# Mutations in an antibody Fv designed against CciR

The target was CciR from Burkholderiaceae, possibly a single domain of it: MAYLISAQFHFELHRLALVPSRRAAHLLTPRQLECLTWVARGKTSAEIGEILGCSRYTVDYHIEEAMEALNIRSRTAAAVHATVQGIIKP

The starting antibody Fv, numbered sequentially along each chain, was: VH: QVQLQQPGAELVKPGASVKLSCKASGYTSDVDAMHWVKQRPGRGLEWIGRIDLDTGRPAYNEKFKSKATLTVDKPSSTAYMALSSLTSADSAVYYCARELFTKEGPPFYWGQGTTLTVSS VL: QAVVTQESALTTSPGETVTLTCRSSTGAVTESHYANWVQEKPDHLFTGLIGGTSNRVPGVPARFSGSLIGDKAALTITGGQTEDEAIYFCALQYGVRSVFGGGTKLTVL

Computed backbone of the complex, before any changes:
């Protein structure tokens, strides 16, 4: 909690100065945004699948596509980045 | 009733480009991806890349990034692979393989392949 | 770059159980590698068998099963038949990218 709040404040200052970072949300589908939001909330792909009514494999596919679109190698890093940049609101 | 339609053969000259097609029909899914695979005689299978049929976003094997370009025409449900600067090493059978996401996980459905011959 | 390794050839007899394996150069094969098994029969006839490590594609005979055994993915054919003589490829996913193994030629004598 405290780490995410501190990092979010720092990146919100950068976001105000770097408008192009919000354009990455246009590269993500609604389902990809949903999956990343649940990742940011600490859910596993199996748990997300139960929440969204799809298989774990479907969830992993969406997360991997989001990671590729954001050019980020880690699902945790992708969720943190999306949160800090205001792409998702967990 | 998933069906993938590929041309049977293409004959091209070295240095040219070709655009191979793979038309998908039948069952649809929320997540739908098309993979492309190269098979040379006695050399097994090489994954070239995949393209999400909804977003049009491709991902490539690094070996093929400068050789292959994947696109999709959504209205016709047709995926394309363009191969550039062709050499004899590009002579192969090229398969499309459709990944459909179901409750049981992704099944793969394979096309019959296009035999590409690059000959001077 | 990841390398996926399979036995080059295996021989079995009708009614026997045979296990084909699929190893990753990066370490243990896990559920996150989504091991996929495909059968190639003569005239380039490719049929998907198993996806996501253990999920049998609809229509595939029950004698085909997929699993993780030790550090490898495995395709087990329980009570193999002469028609199972084929080349079997596995593919492992690393993020959005897939890598095929070299294929195992299964001979059924």
């Amino acid at each position: 909690m405290a780490y995410l709040i501190s990092a979010q404040f720092h990146f919100e200052l950068h976001r105000l100065a770097l408008v192009p970072s919000r354009r990455a949300a246009h590269l993500l589908t609604p389902r990809q945004l949903e999956c990343l939001t649940w990742v940011a909330r600490g859910k596993t792909s199996a748990e997300i699948g139960e929440i969204l009514g799809c298989s774990r494999y479907t969830v992993d596919y969406h997360i991997e596509e989001a990671m590729e679109a954001l050019n980020i190698r880690s699902r945790t890093a992708a969720a943190v980045h999306a949160t800090v940049q205001g792409i998702i609101k967990p | 009733q998933v069906q993938l339609q590929q041309p049977g053969a293409e004959l091209v000259k070295p240095g040219a480009s070709v655009k191979l097609s793979c038309k998908a029909s039948g069952y649809t899914s929320d997540v739908d991806a098309m993979h492309w695979v190269k098979q040379r005689p006695g050399r097994g299978l090489e994954w070239i890349g995949r393209i999400d049929l909804d977003t049009g976003r491709p991902a490539y094997n690094e070996k093929f990034k400068s050789k292959a370009t994947l696109t999709v025409d959504k209205p016709s449900s047709t995926a394309y692979m363009a191969l550039s600067s062709l050499t004899s090493a590009d002579s192969a059978v090229y398969y499309c393989a459709r990944e459909l996401f179901t409750k049981e996980g992704p099944p793969f459905y394979w096309g019959q392949g296009t035999t590409l011959t690059v000959s001077s | 770059q990841a390398v996926v390794t399979q036995e080059s050839a295996l021989t079995t007899s009708p009614g026997e159980t045979v296990t084909l394996t699929c190893r990753s150069s990066t370490g243990a094969v896990t559920e996150s590698h989504y091991a996929n098994w495909v059968q190639e029969k003569p005239d380039h006839l490719f049929t998907g068998l198993i996806g996501g490590t253990s999920n049998r594609v609809p229509g595939v005979p029950a004698r085909f099963s997929g699993s993780l055994i030790g550090d490898k993915a495995a395709l087990t054919i329980t009570g193999g038949q002469t028609e199972d003589e084929a080349i079997y490829f596995c593919a492992l996913q690393y993020g959005v990218r897939s890598v095929f193994g070299g294929g195992t030629k299964l001979t059924v004598l």

Every structure and every effect reported here was computed rather than measured.

## Heavy-chain Asp52Tyr/light-chain Gly95Pro

Swapping in heavy-chain Asp52Tyr/light-chain Gly95Pro left the Fv a weaker predicted binder than the starting design. The mutations put an aromatic ring in place of a small acid in CDR-H2 and a rigid proline in place of a flexible glycine in CDR-L3. Neither design could be placed reliably on the target, so no contacts could explain the decline. The starting design was kept.

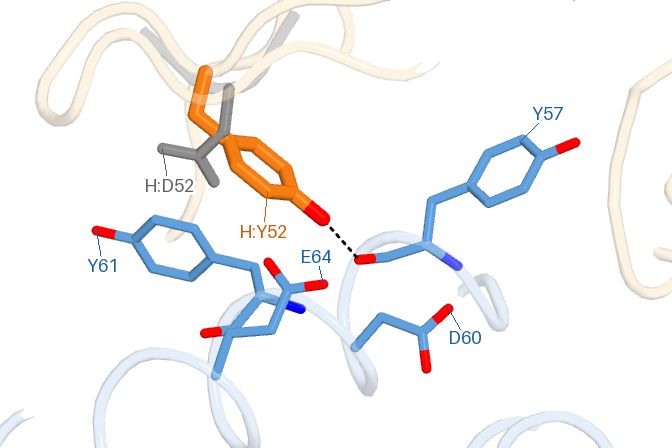
Heavy-chain Asp52Tyr near target Tyr57, Asp60, Tyr61 and Glu64, with the old binder laid onto the new pose, the old side chain in gray, the new one in orange and target residues in blue. In every panel, a dashed line is a polar contact in that particular model; the discussion ignores those that don't recur across predictions.

## Heavy-chain Lys103Met/light-chain Gly95Arg

The Fv was modified through heavy-chain Lys103Met/light-chain Gly95Arg, and its predicted affinity rose. A well-defined complex now emerged. In CDR-L3, Arg95 formed a hydrogen bond to the backbone of target Arg73, a loop residue, while Met103 in CDR-H3 only grazed target Ser55. Arginine offers reach and hydrogen-bond donors that a glycine side chain lacks, but the two mutations could not be credited separately. Both were carried forward.

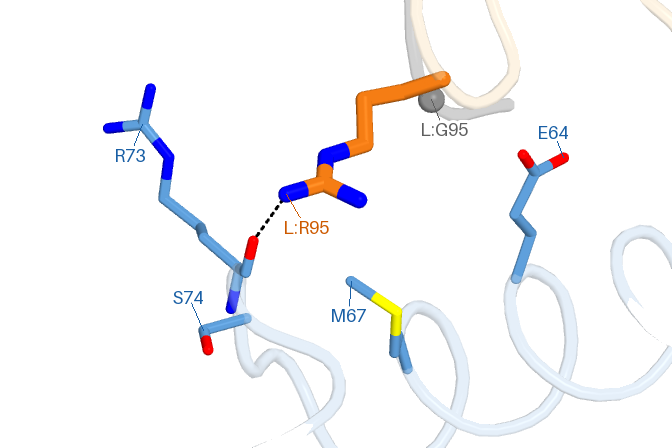
Light-chain Gly95Arg beside target Glu64, Met67, Arg73 and Ser74.

## Heavy-chain Ala33Trp/light-chain Arg95Lys

With heavy-chain Ala33Trp/light-chain Arg95Lys installed, the Fv proved a far inferior binder in the prediction, and its position on the target became uncertain. Ala33 in CDR-H1 had rested against target Tyr61, where tryptophan may have been too large. Lysine preserved the charge of Arg95 but perhaps not the geometry of its bond to the target Arg73 backbone. Either mutation could have been responsible, and both were discarded.

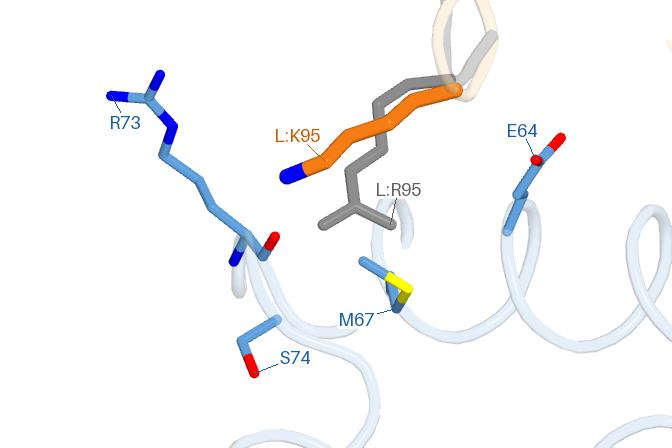
Light-chain Arg95Lys, laid onto the earlier design's pose, with target Glu64, Met67, Arg73 and Ser74.

## Light-chain Val96Arg

Light-chain Val96Arg left predicted binding essentially unchanged. This CDR-L3 residue had lain against target Glu68 as valine, and as arginine it lay against Tyr61 and Glu64 without forming a salt bridge.

Elsewhere, heavy-chain Met103 settled against target Ser55 and light-chain Asn55 gained a hydrogen bond to target Tyr57. However, heavy-chain Arg50 lost its packing with target Tyr61, heavy-chain Glu99 lost both packing and a hydrogen bond with target Tyr57, and light-chain Arg95 came near the like charge of target Arg73. Gains and losses apparently cancelled, and Val96 was retained.

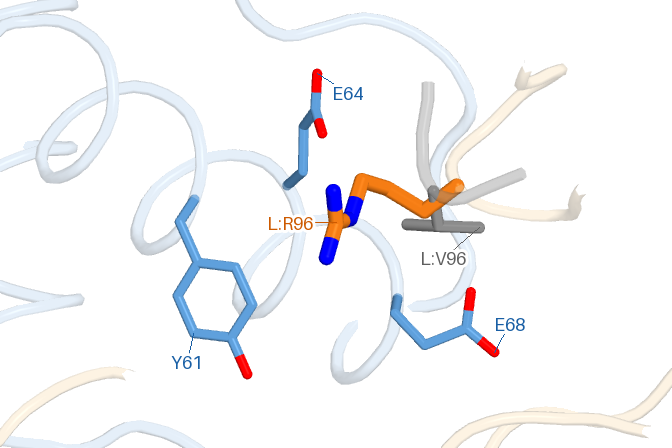
Light-chain Val96Arg with target Tyr61, Glu64 and Glu68.

## Heavy-chain Phe101Val

Swapping in heavy-chain Phe101Val made the Fv a stronger predicted binder. The CDR-H3 phenylalanine had contacted target Tyr57 and Tyr61, whereas valine fitted against Tyr57 and Thr58 on the same helix. Light-chain Tyr34 lost a hydrogen bond to target Arg56, so the gain was not obviously a matter of added contacts. A compact hydrophobic group may simply have sat more comfortably against the helix. This became the best design so far.

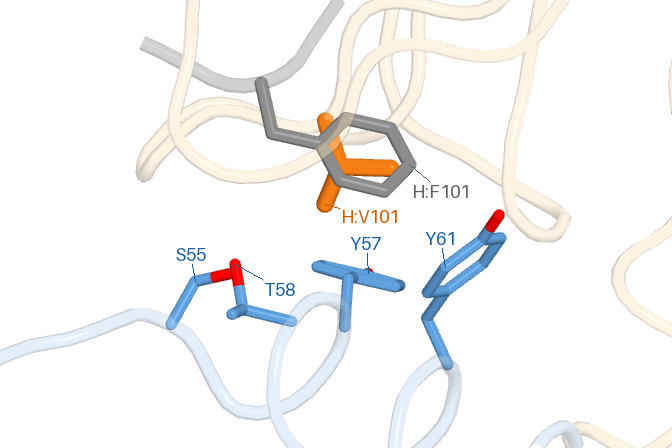
Heavy-chain Phe101Val among target Ser55, Tyr57, Thr58 and Tyr61.

## Light-chain Tyr34Leu

The Fv was altered through light-chain Tyr34Leu, and its predicted affinity fell sharply. Tyr34 in CDR-L1 had packed against target Tyr57 and Asp60 and had hydrogen-bonded to Asp60. Leucine has neither the flat ring nor the hydroxyl, and their joint loss probably explained why no dependable complex was obtained. The tyrosine was kept.

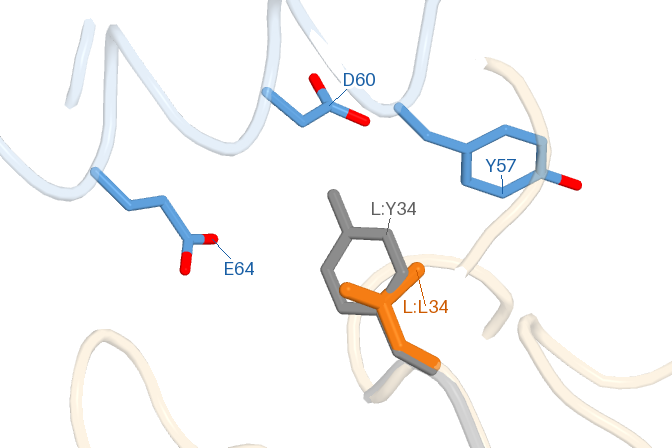
Light-chain Tyr34Leu, laid onto the earlier design's pose, with target Tyr57, Asp60 and Glu64.

## Heavy-chain Gly105Trp/Pro106Ile

With heavy-chain Gly105Trp/Pro106Ile installed, the Fv was predicted to be a much poorer binder and no longer had a clear binding mode. Both CDR-H3 residues had faced target Tyr57, Gly105 brushing it and Pro106 packing against it. Glycine and proline strongly influence loop shape, so the larger replacements may have distorted the loop or crowded the tyrosine. Their effects were not separated, and neither was adopted.

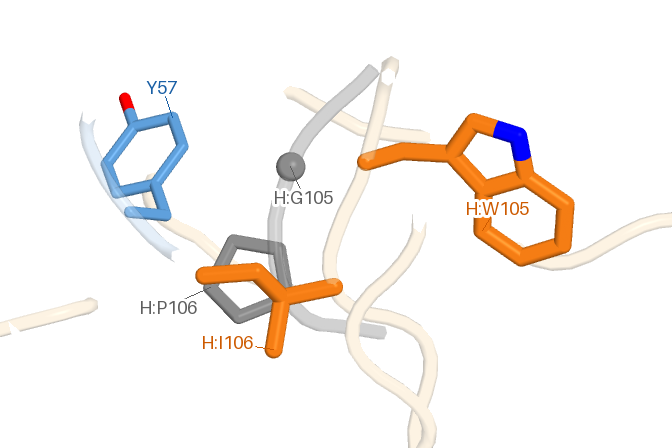
Heavy-chain Gly105Trp/Pro106Ile next to target Tyr57.

## Light-chain Glu31Gln

Light-chain Glu31Gln severely hurt predicted binding. Glu31 in CDR-L1 had formed a salt bridge with target Arg56, and the mutant could not be positioned with any certainty. Because glutamine is nearly the same size and shape as glutamate, the missing negative charge was the likeliest cause. Glu31 remained.

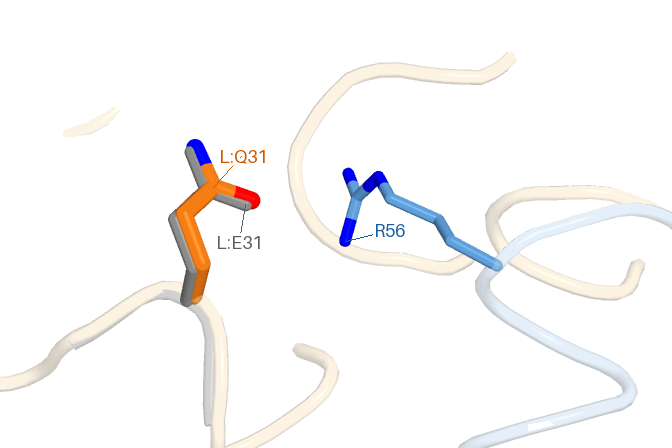
Light-chain Glu31Gln, laid onto the earlier design's pose, with target Arg56.

## Heavy-chain Arg57Phe

Swapping in heavy-chain Arg57Phe left the Fv a far weaker predicted binder, without a reliable placement. Arg57 in CDR-H2 had formed a salt bridge with target Glu65 and leaned against Glu68. The mutation removed that bridge and also brought a rigid, nonpolar ring toward an acidic surface, which may have been the greater problem. It was rejected.

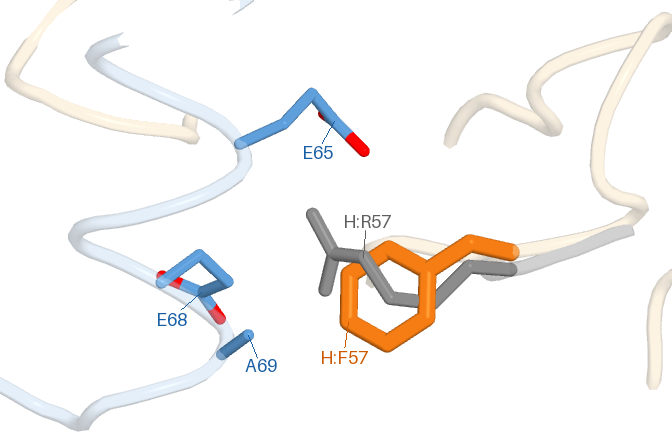
Heavy-chain Arg57Phe, laid onto the earlier design's pose, with target Glu65, Glu68 and Ala69.

## Heavy-chain Val101Tyr/Met103Asn

The Fv was changed through heavy-chain Val101Tyr/Met103Asn, and its predicted affinity dropped steeply. Val101 had packed against target Tyr57 and Thr58, and Met103 against the target loop at Cys54 and Ser55. The mutant gave no trustworthy complex. Tyrosine restored aromatic bulk where valine had outperformed phenylalanine, while asparagine was shorter and more polar than methionine. Either could have spoiled the fit, and both were dropped.

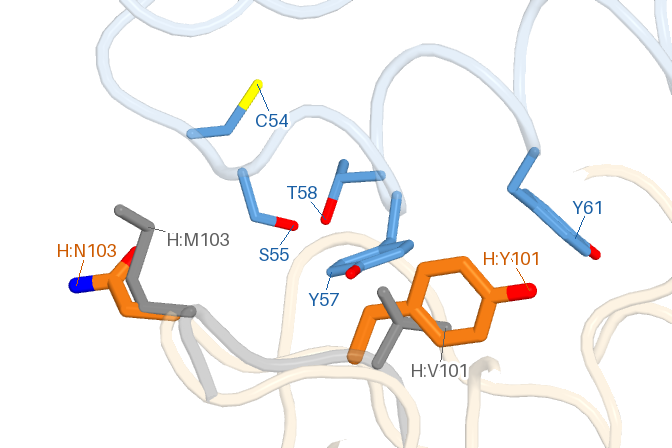
Heavy-chain Val101Tyr/Met103Asn with target Cys54, Ser55, Tyr57, Thr58 and Tyr61.

## Heavy-chain Ala33Leu

With heavy-chain Ala33Leu installed, the Fv proved a superior binder in the prediction. Alanine made only glancing contact with target Tyr61 in the best design so far, whereas leucine packed against it. Light-chain Arg95 also gained a hydrogen bond to the backbone of target Ile72, and heavy-chain Asp52 was no longer close to the like-charged target Glu65. Leucine plausibly filled the space beside Tyr61 without the bulk of the tryptophan tried earlier. It was carried forward.

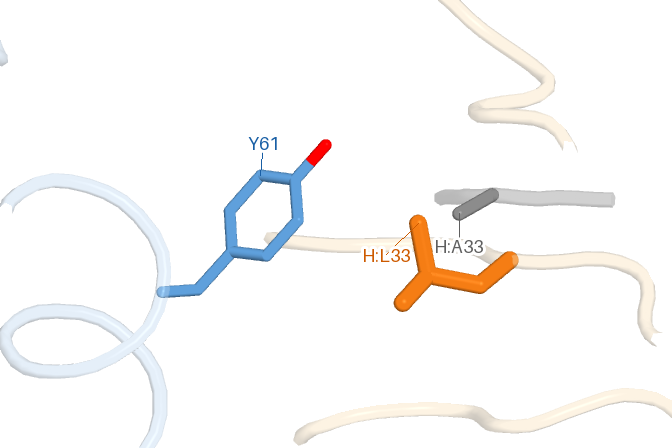
Heavy-chain Ala33Leu beside target Tyr61.

## Light-chain Tyr34Val/Gly52Ala

Light-chain Tyr34Val/Gly52Ala hurt predicted binding. In CDR-L2, Ala52 packed against target Tyr57, which glycine had only skimmed. Val34, however, made no persistent contact, forfeiting the tyrosine's packing with target Tyr57 and Asp60 and its hydrogen bond to Asp60. Given the earlier Tyr34Leu result, loss of the tyrosine was the more probable cause, although Gly52Ala was not tested alone. Neither mutation was kept.

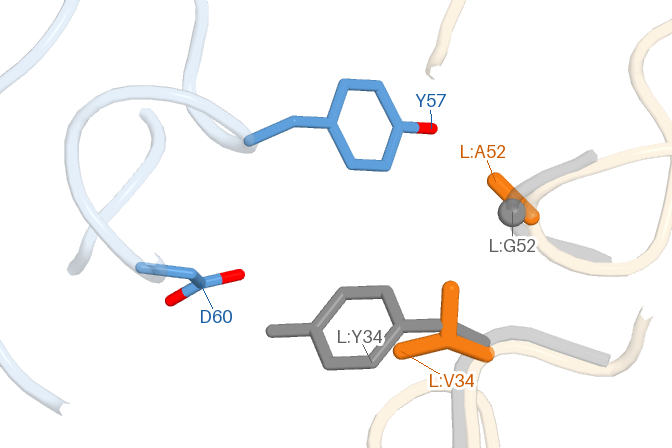
Light-chain Tyr34Val/Gly52Ala with target Tyr57 and Asp60.

## Heavy-chain Arg50Thr

Swapping in heavy-chain Arg50Thr made the Fv a much weaker predicted binder, and the complex became ill-defined. Arg50 in CDR-H2 had both lain against target Tyr61 and formed a salt bridge with target Glu65. Threonine, short and uncharged, could presumably do neither. Arg50 was retained.

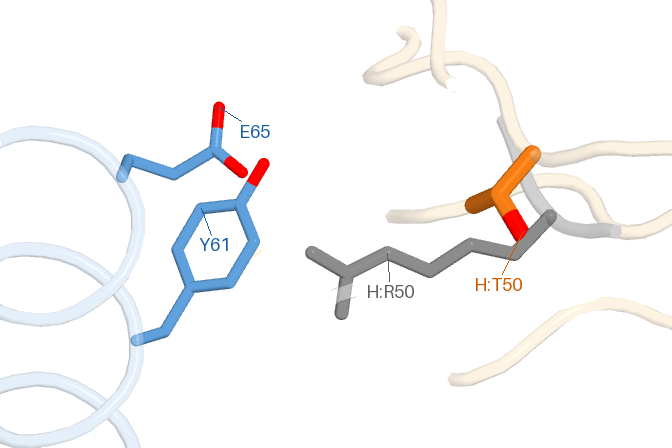
Heavy-chain Arg50Thr near target Tyr61 and Glu65.

## Heavy-chain Pro107Val/light-chain Val96Arg

The Fv was modified through heavy-chain Pro107Val/light-chain Val96Arg, and its predicted affinity rose. Position 107 in CDR-H3 had no lasting target contact before or after. Arg96 preserved the valine's packing against target Glu64 and Glu68 and added salt bridges to Glu65 and Glu68. In CDR-H1, Asp30 gained a salt bridge with target Arg31, packing with Thr58 and a hydrogen bond to His62. Meanwhile, heavy-chain Arg50 lost its packing with target Tyr61, light-chain Asn55 its hydrogen bond to target Tyr57, and light-chain Arg95 its packing with target Met67.

Arginine suited this acidic patch chemically, yet Val96Arg alone had been neutral earlier. The difference could have come from Pro107Val reshaping CDR-H3 or from the mutations adopted in between. The pair was carried forward together.

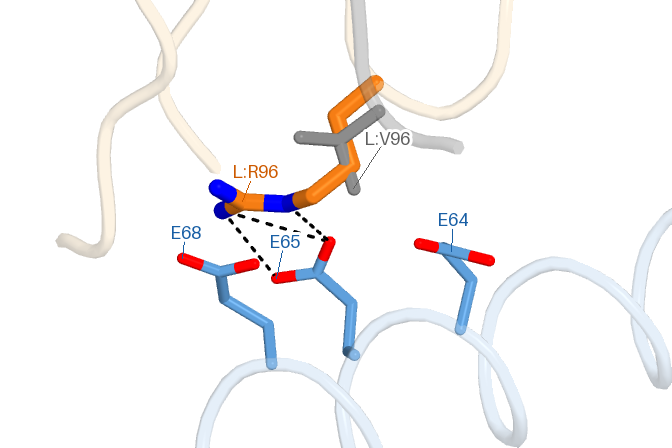
Light-chain Val96Arg with target Glu64, Glu65 and Glu68.

## Heavy-chain Arg57Thr

With heavy-chain Arg57Thr installed, the Fv proved a roughly equivalent binder in the prediction. By this stage Arg57 only brushed target Glu65, Glu68 and Ala69, and threonine kept a faint contact with Glu65. Heavy-chain Asp30 lost its hydrogen bond to target His62. The charge thus appeared dispensable here, suggesting that Arg57Phe had suffered from its ring, although light-chain Arg96 may since have taken over the pairing with target Glu65. The best design so far was unchanged.

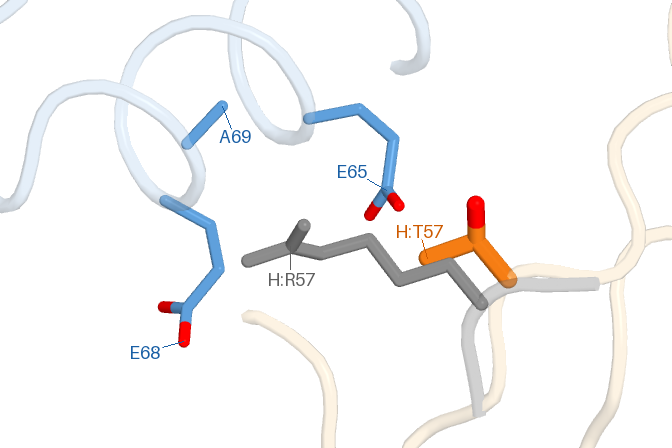
Heavy-chain Arg57Thr near target Glu65, Glu68 and Ala69.

## The final design and the preferences of CciR

The best design overall combined heavy-chain Ala33Leu/Phe101Val/Lys103Met/Pro107Val with light-chain Gly95Arg/Val96Arg. It had a well-defined modelled interface and was predicted to bind far better than the starting Fv.

Its sequence was: VH: QVQLQQPGAELVKPGASVKLSCKASGYTSDVDLMHWVKQRPGRGLEWIGRIDLDTGRPAYNEKFKSKATLTVDKPSSTAYMALSSLTSADSAVYYCARELVTMEGPVFYWGQGTTLTVSS VL: QAVVTQESALTTSPGETVTLTCRSSTGAVTESHYANWVQEKPDHLFTGLIGGTSNRVPGVPARFSGSLIGDKAALTITGGQTEDEAIYFCALQYRRRSVFGGGTKLTVL

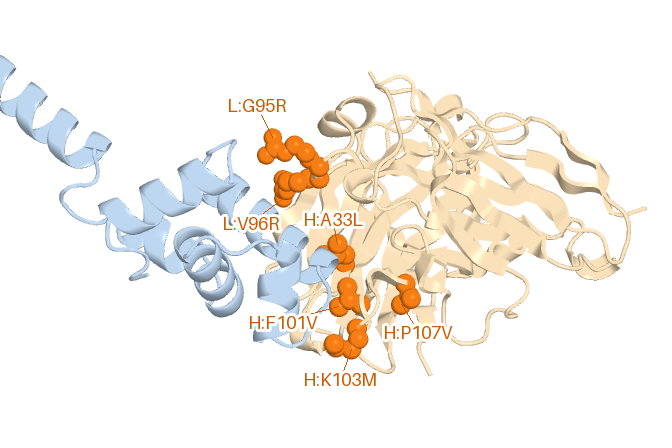
The whole final complex, with the target in pale blue, the binder in pale orange and the side chains that differ from the start as orange spheres.

The predictions favored close packing around target Tyr57 and Tyr61. Tyr57 was enclosed by heavy-chain Glu99, Val101 and Pro106 and by light-chain Tyr34, with Glu99 also hydrogen-bonding to it. Tyr61 was met by heavy-chain Val31 and Leu33, with a hydrogen bond from Asp52. Moderately sized aliphatic residues were preferred at heavy-chain positions 33 and 101, and Met103 covered the target loop at Gly53 and Cys54. Light-chain position 34 favored tyrosine, which could both pack and hydrogen-bond to target Asp60.

Around this core, the predictions favored complementary charges. Target Glu64, Glu65 and Glu68 were paired with arginines at heavy-chain position 50 and light-chain positions 95 and 96, although Arg95 remained near the like charge of target Arg73. Heavy-chain Asp30 paired with target Arg31. Light-chain position 31 favored glutamate over glutamine, even though its salt bridge to target Arg56 was not among the final contacts.

The changes to avoid, on these predictions, were replacing light-chain Tyr34 with an aliphatic residue, neutralizing light-chain Glu31, shortening heavy-chain Arg50 to threonine, and placing phenylalanine at heavy-chain position 57 or 101. Large aromatics at heavy-chain positions 33, 52 and 105 were also suspect, but each had been tried only alongside another mutation.